Client: The target is a putative nucleoprotein/polynucleotide-associated enzyme from Oceanospirillaceae.

Target: MAGSLKDQLLNMGLVDKKKAKQAETEKRQQKKKASKARKSGQAVVDEQAEKQQQLEQQRKAKQEKDRELNRQRDEERRNREIEAQCRQMINQHHIALPKDGEVAYNFVYDKKVKTLYVDDTLQGQLIRGQLAIAVLEEKFYLLPDLFAEKIEQRIPDYVIRIEPEEEPDEDDPYADYKIPDDLMW

Starting minibinder: SGESPEERRERLEMIERLKEKLEKAQEILRGFLRAAKETGKLRSHQYEVMRAYIEMLQEKIEELEAMQ

This is the structural model for those sequences.
């Protein structure tokens, strides 16, 4: 139940009671000013000028609030449109993971190690930077780099960019320092 | 504590297993960094994954030890 700010103010009798007391006090003070101003026509003109200035300030404040609300709505609409474009690209162009993939490809998402099971071909494409990983609703998808670049330009957080590296040859200096296969406890 | 004797034994065994994994992972990281210094070339992706794995192990060990 997401009560709006409007509903909260309407349901809180405290605000209404305080507002009513302030309005009563202001009414009494205005009566005193108007009585005093009838003795001097100059003071009545000055009070009307002050009221006009107060009304203009209230109008400007309302206009600024309305313009800000419109900007927020327009921004939200544009963001939804951009998200739909990225979702469409992921759904249309992702590469299906092999059902019997035996190669564990590890990466970091949200400070945690995640794993996709791929084959040797996909692993090589990931290492060379021909594929990237897209994230949609906590799920991971392989995408050709061309589409990942387009998504990244729109929503960088939807793409996990992996820096391309040369594939190791026979003399791999990192061969003995590989991440353990059993990352889960 | 509302932990049964069998649950406590399983927790302590898990802590021991995780500490063995952590020590091995830290040794691998040290070798990895040594290879990076010798070659002048760091594999950023593997380094990031190894750091995150070590941090996950440390956090889990701390969590399990706090249940005592």
């Amino acid at each position: 139940m997401a009560g709006s700010l409007k509903d909260q103010l309407l349901n809180m009798g405290l605000v209404d009671k305080k507002k009513a007391k302030q309005a009563e006090t202001e009414k009494r003070q205005q009566k005193k000013k108007a009585s005093k101003a009838r003795k001097s026509g100059q003071a009545v003109v000055d009070e009307q000028a002050e009221k006009q200035q107060q009304l203009e300030q209230q109008r400007k404040a309302k206009q600024e609030k309305d313009r800000e609300l419109n900007r927020q709505r327009d921004e939200e609409r544009r963001n939804r449109e951009i998200e739909a474009q990225c979702r469409q690209m992921i759904n249309q162009h992702h590469i299906a993971l092999p059902k019997d993939g035996e190669v564990a490809y590890n990466f970091v998402y949200d400070k945690k190690v995640k794993t996709l099971y791929v084959d040797d071909t996909l692993q090589g494409q990931l290492i060379r930077g021909q594929l990237a990983i897209a994230v949609l609703e906590e799920k991971f998808y392989l995408l050709p780099d061309l589409f990942a670049e387009k998504i990244e330009q729109r929503i960088p957080d939807y793409v996990i960019r992996i820096e391309p590296e040369e594939e190791p040859d026979e003399d791999d200096p990192y061969a003995d320092y590989k991440i353990p296969d059993d990352l889960m406890w | 504590s509302g932990e049964s004797p069998e649950e406590r034994r399983e927790r302590l065994e898990m802590i021991e297993r995780l500490k063995e994994k952590l020590e091995k992972a830290q040794e691998i990281l040290r070798g990895f960094l040594r290879a990076a210094k010798e070659t002048g070339k760091l594999r950023s992706h593997q380094y990031e994954v190894m750091r995150a794995y070590i941090e996950m192990l440390q956090e889990k060990i701390e969590e399990l030890e706090a249940m005592q």

Consultant: Every structure and outcome here is a computed prediction, not a measurement.

Client: What does A52L do to the binder?

Consultant: It underperforms the start badly in silico. A52, on helix 2, rests against target V108, and with leucine no reliable complex is predicted. Leucine may be too long for that space.

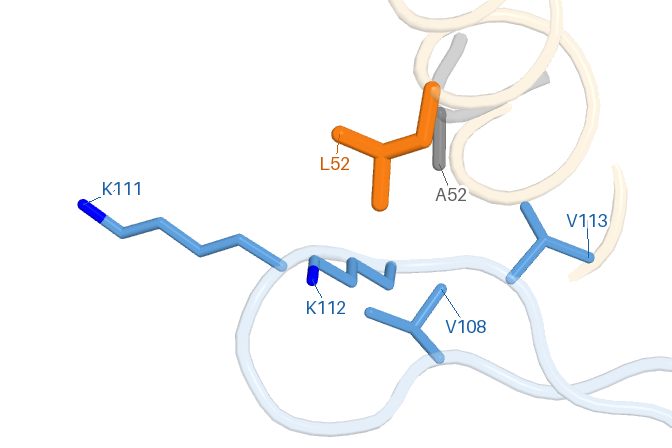
A52L, with the old side chain gray, the new one orange, and target V108, K111, K112 and V113 blue. The close-ups each come from a single predicted structure, whose polar contacts are dashed; the text counts only contacts that most of the models share.

Client: And I28L, on helix 1?

Consultant: It outperforms the start and becomes the working design. Leucine keeps target Y177 and gives up P180, while binder M50 and Y53 gain contacts with target Y177 and I179, respectively. Moving the branch away from the backbone may let these hydrophobic neighbors settle together.

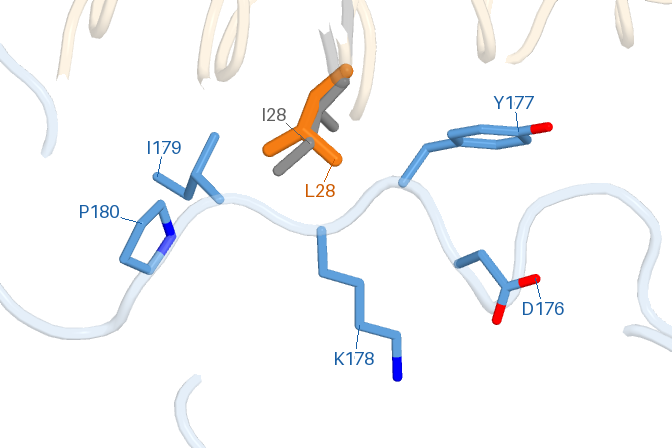
I28L beside target Y177, I179 and P180.

Client: How does Y53H fare?

Consultant: It underperforms the working design. On helix 2, Y53 covers target I179, P180, L183 and W185. Histidine adds hydrogen bonds to the L183 and M184 backbone but loses P180 and W185, suggesting that broad coverage matters more on this hydrophobic stretch.

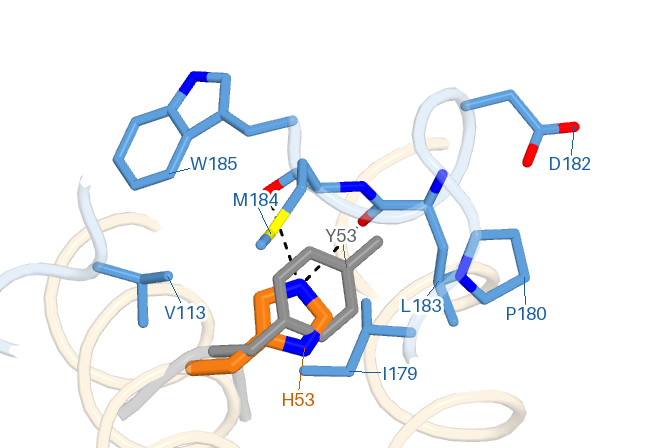
Y53H among target I179, P180, L183, M184 and W185.

Client: What about K21I/R34P/S44A/V49M?

Consultant: This design underperforms by a wide margin, with no dependable placement. Previously, binder K21 paired with target D182, and V49 nestled among target N106, F107, V113 and I179. Proline may also disrupt helix 1, but the causes cannot be separated.

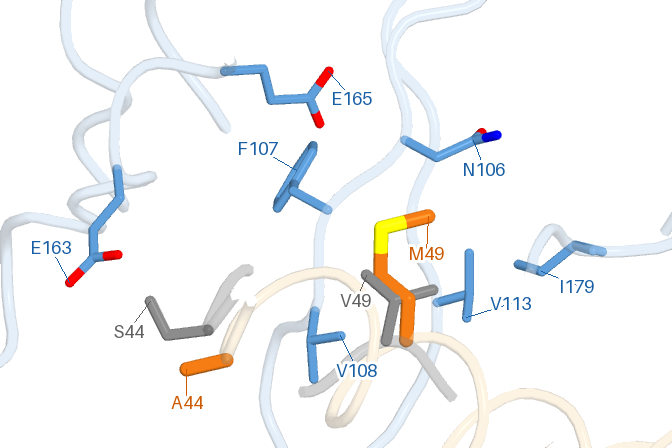
V49M and S44A with target N106, F107, V113, E165 and I179.

Client: What happens with M56E, on helix 2?

Consultant: It performs about level, so methionine stays. Glutamate still lies against target K112 and W185, and hydrogen-bonds to W185 and the V113 backbone. Those gains may offset losses elsewhere, including binder K21's salt bridge.

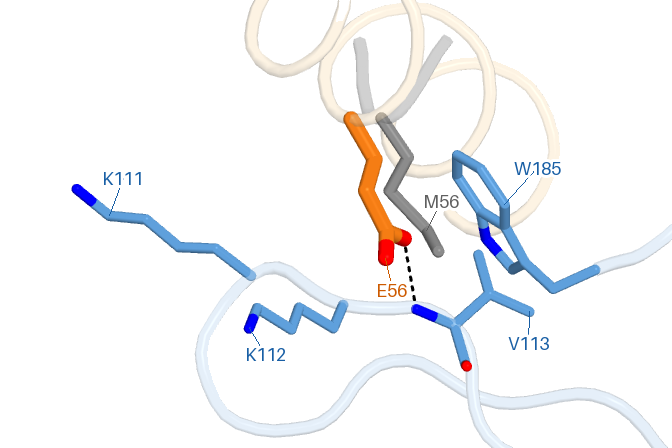
M56E beside target K112, V113 and W185.

Client: And A36W?

Consultant: The result is essentially a tie, and alanine remains. This helix 1 alanine sits against target Y174, whereas tryptophan only grazes it, so the large ring adds no apparent packing.

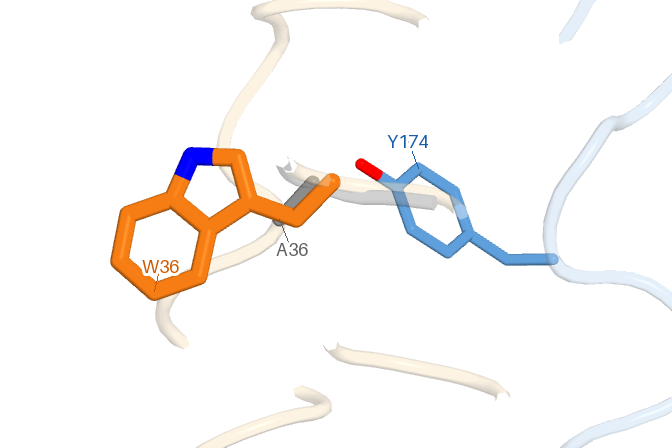
A36W next to target Y174.

Client: What does R43Y do in the binder's loop?

Consultant: It underperforms heavily. Arginine lies along target E165, P168 and Y174 and forms a salt bridge with D172. Tyrosine loses P168 and the bridge, so this acidic stretch probably favors a long, positive side chain.

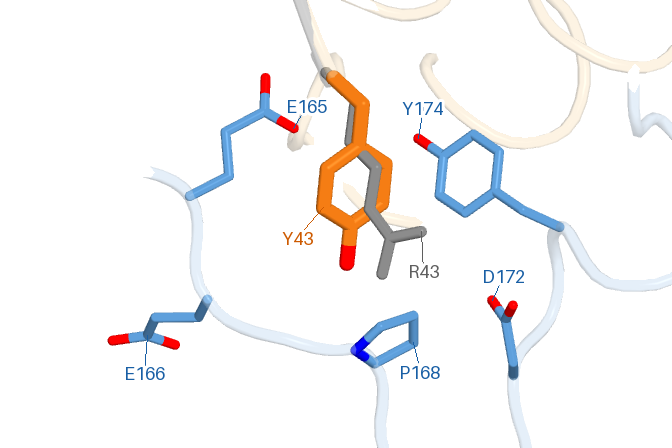
R43Y with target E165, P168, D172 and Y174.

Client: And K41N, in the same loop?

Consultant: That underperforms too. The backbone hydrogen bond to target Y174 survives, and the contacts offer no clear explanation. Losing a positive charge near target E166 might contribute.

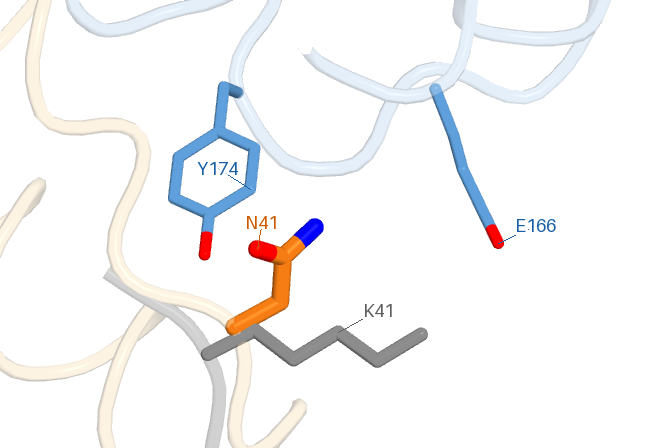
K41N near target E166 and Y174.

Client: How about F32L/A35I/R43N/Y53K?

Consultant: It underperforms severely, and no trustworthy complex emerges. Binder F32, A35 and R43 all touched target Y174, while Y53 covered the hydrophobic tail. Removing arginine and both aromatic rings plausibly hurts, though no mutation is isolated.

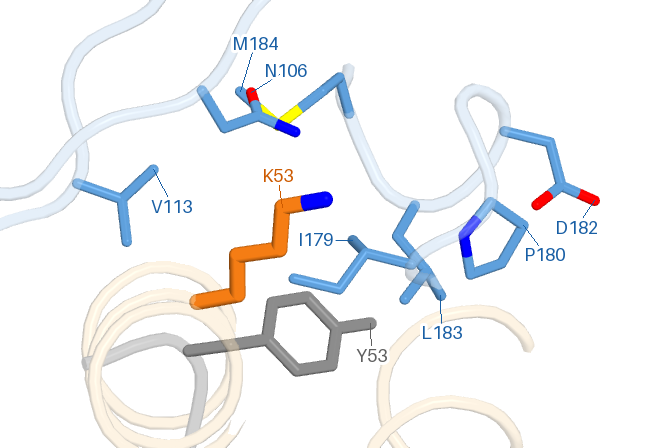
Y53K with target I179, P180 and L183.

Client: What comes of K21W/L42W/R43Y/K60M?

Consultant: It also falls far below the working design, with its placement uncertain. Binder K21 and K60 had contacted target W185, and L42 only brushed target Y174. R43Y, very damaging alone, could be explanation enough.

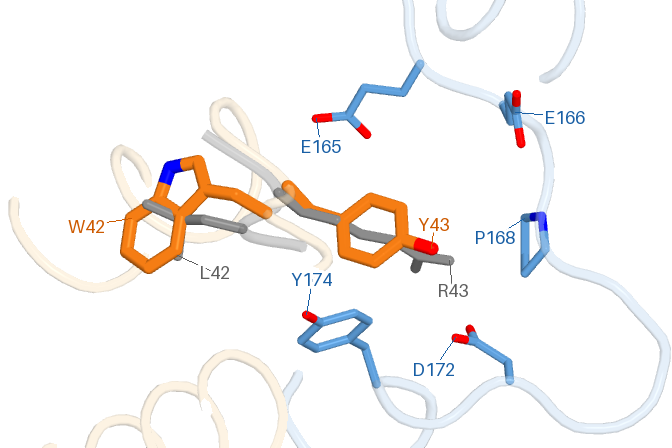
R43Y and L42W, overlaid on the earlier design's pose, near target E165, D172 and Y174.

Client: And A35F/A36W/R43V/E48I?

Consultant: The design underperforms greatly and has no convincing docked arrangement. Both alanines beside target Y174 become bulky, the arginine bridging to target D172 disappears, and the glutamate against target V108 is replaced. Crowding and lost charge are both plausible causes.

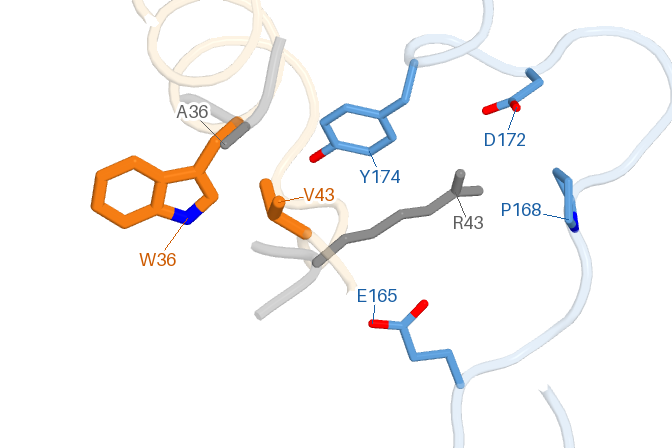
R43V and A36W, overlaid on the earlier design's pose, with target P168, D172 and Y174.

Client: What about K24R/L28I/A35P/E62A?

Consultant: It underperforms sharply. Binder positions 24 and 62 make no lasting contact before or after. I28 regains target P180 but reverses a favorable mutation. P35 reaches target P173, yet binder A36 and T39 lose contacts nearby, perhaps because proline distorts helix 1.

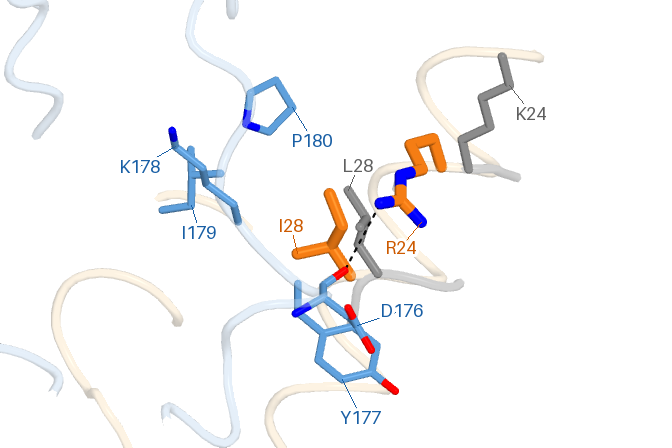
L28I and K24R with target Y177, I179 and P180.

Client: How does G31V/K41T/Q46I/Y53L compare?

Consultant: It underperforms by a long way. V31 meets target Y177 more fully, and T41 keeps the backbone bond to target Y174. However, I46 loses glutamine's hydrogen bond to the Y177 backbone, and L53 retains only target L183. Either loss could contribute.

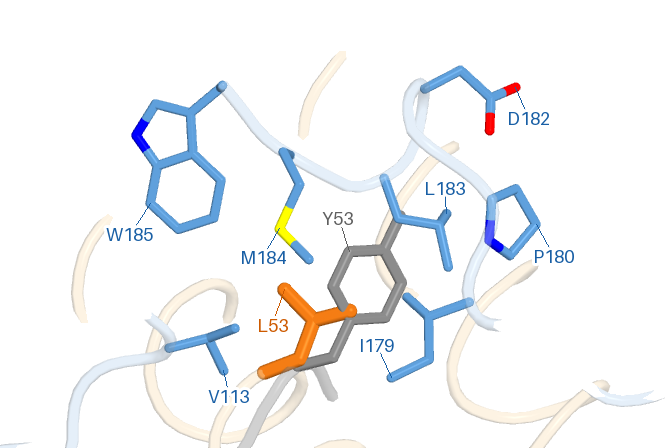
Y53L among target I179, P180, L183 and W185.

Client: And K21L alone?

Consultant: It underperforms the working design. On helix 1, lysine pairs with target D182 and leans on W185, while leucine finds no stable partner. M56E lost that bridge without a net penalty, so leaving a hydrophobic side chain unpartnered may be part of the cost.

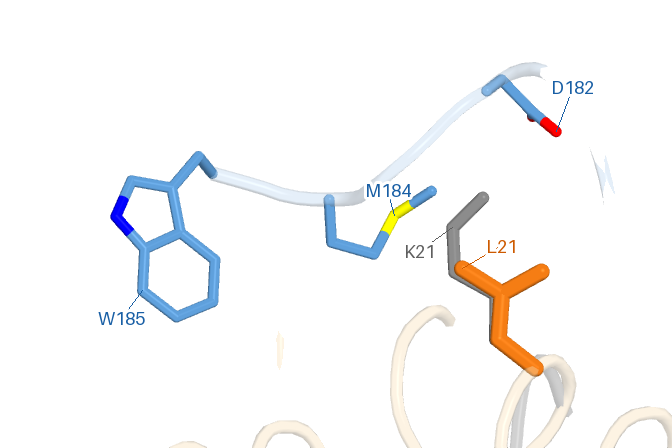
K21L near target D182, M184 and W185.

Client: What does L18F change?

Consultant: Performance holds about steady, and leucine is kept. Either side chain reaches from helix 1 to target W185, suggesting some tolerance for hydrophobic size.

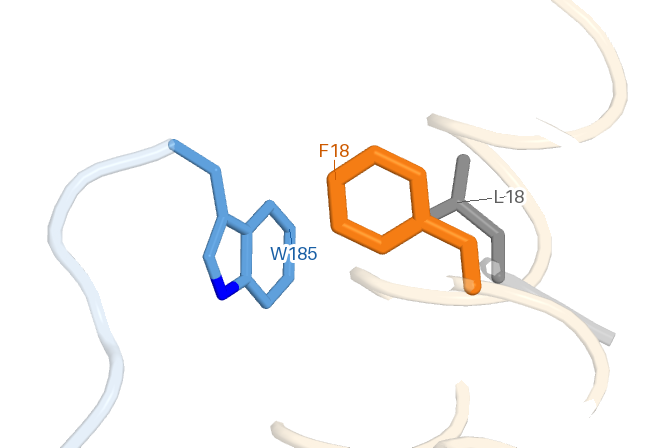
L18F beside target W185.

Client: How about A35V/S44R/A52V/M56E?

Consultant: It outperforms the working design in silico and replaces it. V35 extends alanine's contact with target Y174 to P173 and Y177. R44 makes a backbone hydrogen bond to target E165, which serine only skimmed. V52 adds target K111, K112 and V113 to V108, and E56 again bonds to the V113 backbone.

Valine may fill space at position 52 that leucine overfills. Still, the gain belongs to the combination, since only M56E appears alone, and it is neutral there.

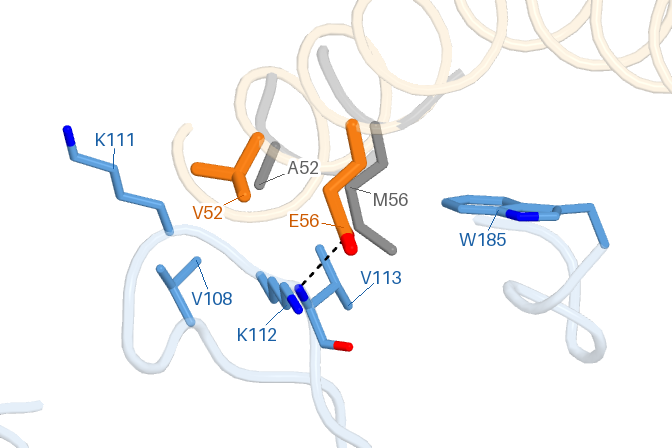
M56E and A52V with target V108, K111, K112, V113 and W185.

Client: And K21N on that design?

Consultant: The two perform about equally, so lysine stays. Asparagine trades contact with target W185 for L183. Lysine already lacks its salt bridge in this background, which may make another polar residue acceptable.

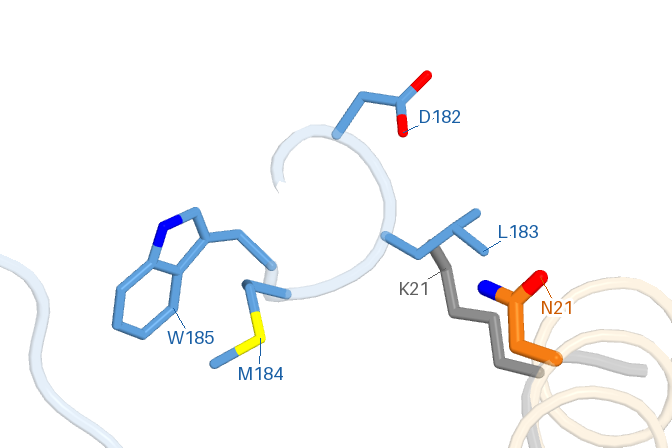
K21N near target D182, L183 and W185.

Client: Which design is best overall?

Consultant: The one carrying I28L/A35V/S44R/A52V/M56E. It far outperforms the start in silico, and its interface is predicted with confidence.

Final sequence: SGESPEERRERLEMIERLKEKLEKAQELLRGFLRVAKETGKLRRHQYEVMRVYIEELQEKIEELEAMQ

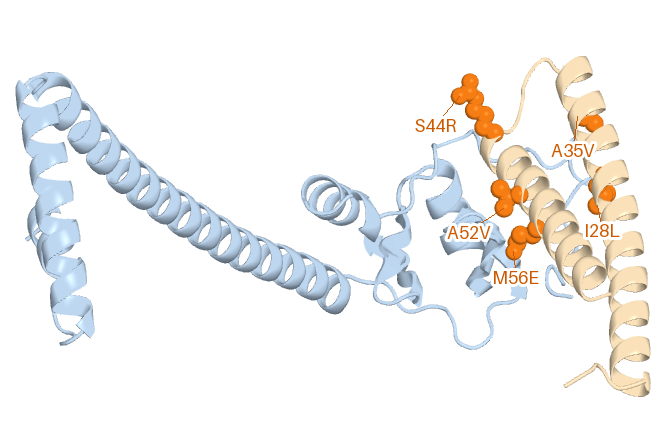
The final complex, with the target pale blue, the binder pale orange and side chains that differ from the start as orange spheres.

Client: What does this target want from a binder?

Consultant: Against the target's strands, the predictions favor compact side chains on helix 2. Binder V49 and V52 cover the surface around target F107, V108 and V113, and position 56 accepts methionine or glutamate. Binder H45, never varied, hydrogen-bonds to target Y105 and the N106 backbone.

Along the target's tail, they favor hydrophobic cover: binder L28, F32 and V35 around target Y174 and Y177, and a broad aromatic ring at 53 over target I179 and L183. Leucine or phenylalanine at 18 suits target W185, with a polar residue preferred at 21. The binder's loop does best with positive K41 and especially R43, facing target E166 and D172.

The predictions argue against leucine at 52 or 21, removing those loop charges, and shrinking Y53. Prolines within helix 1 also look risky, although that evidence comes only from combined mutations.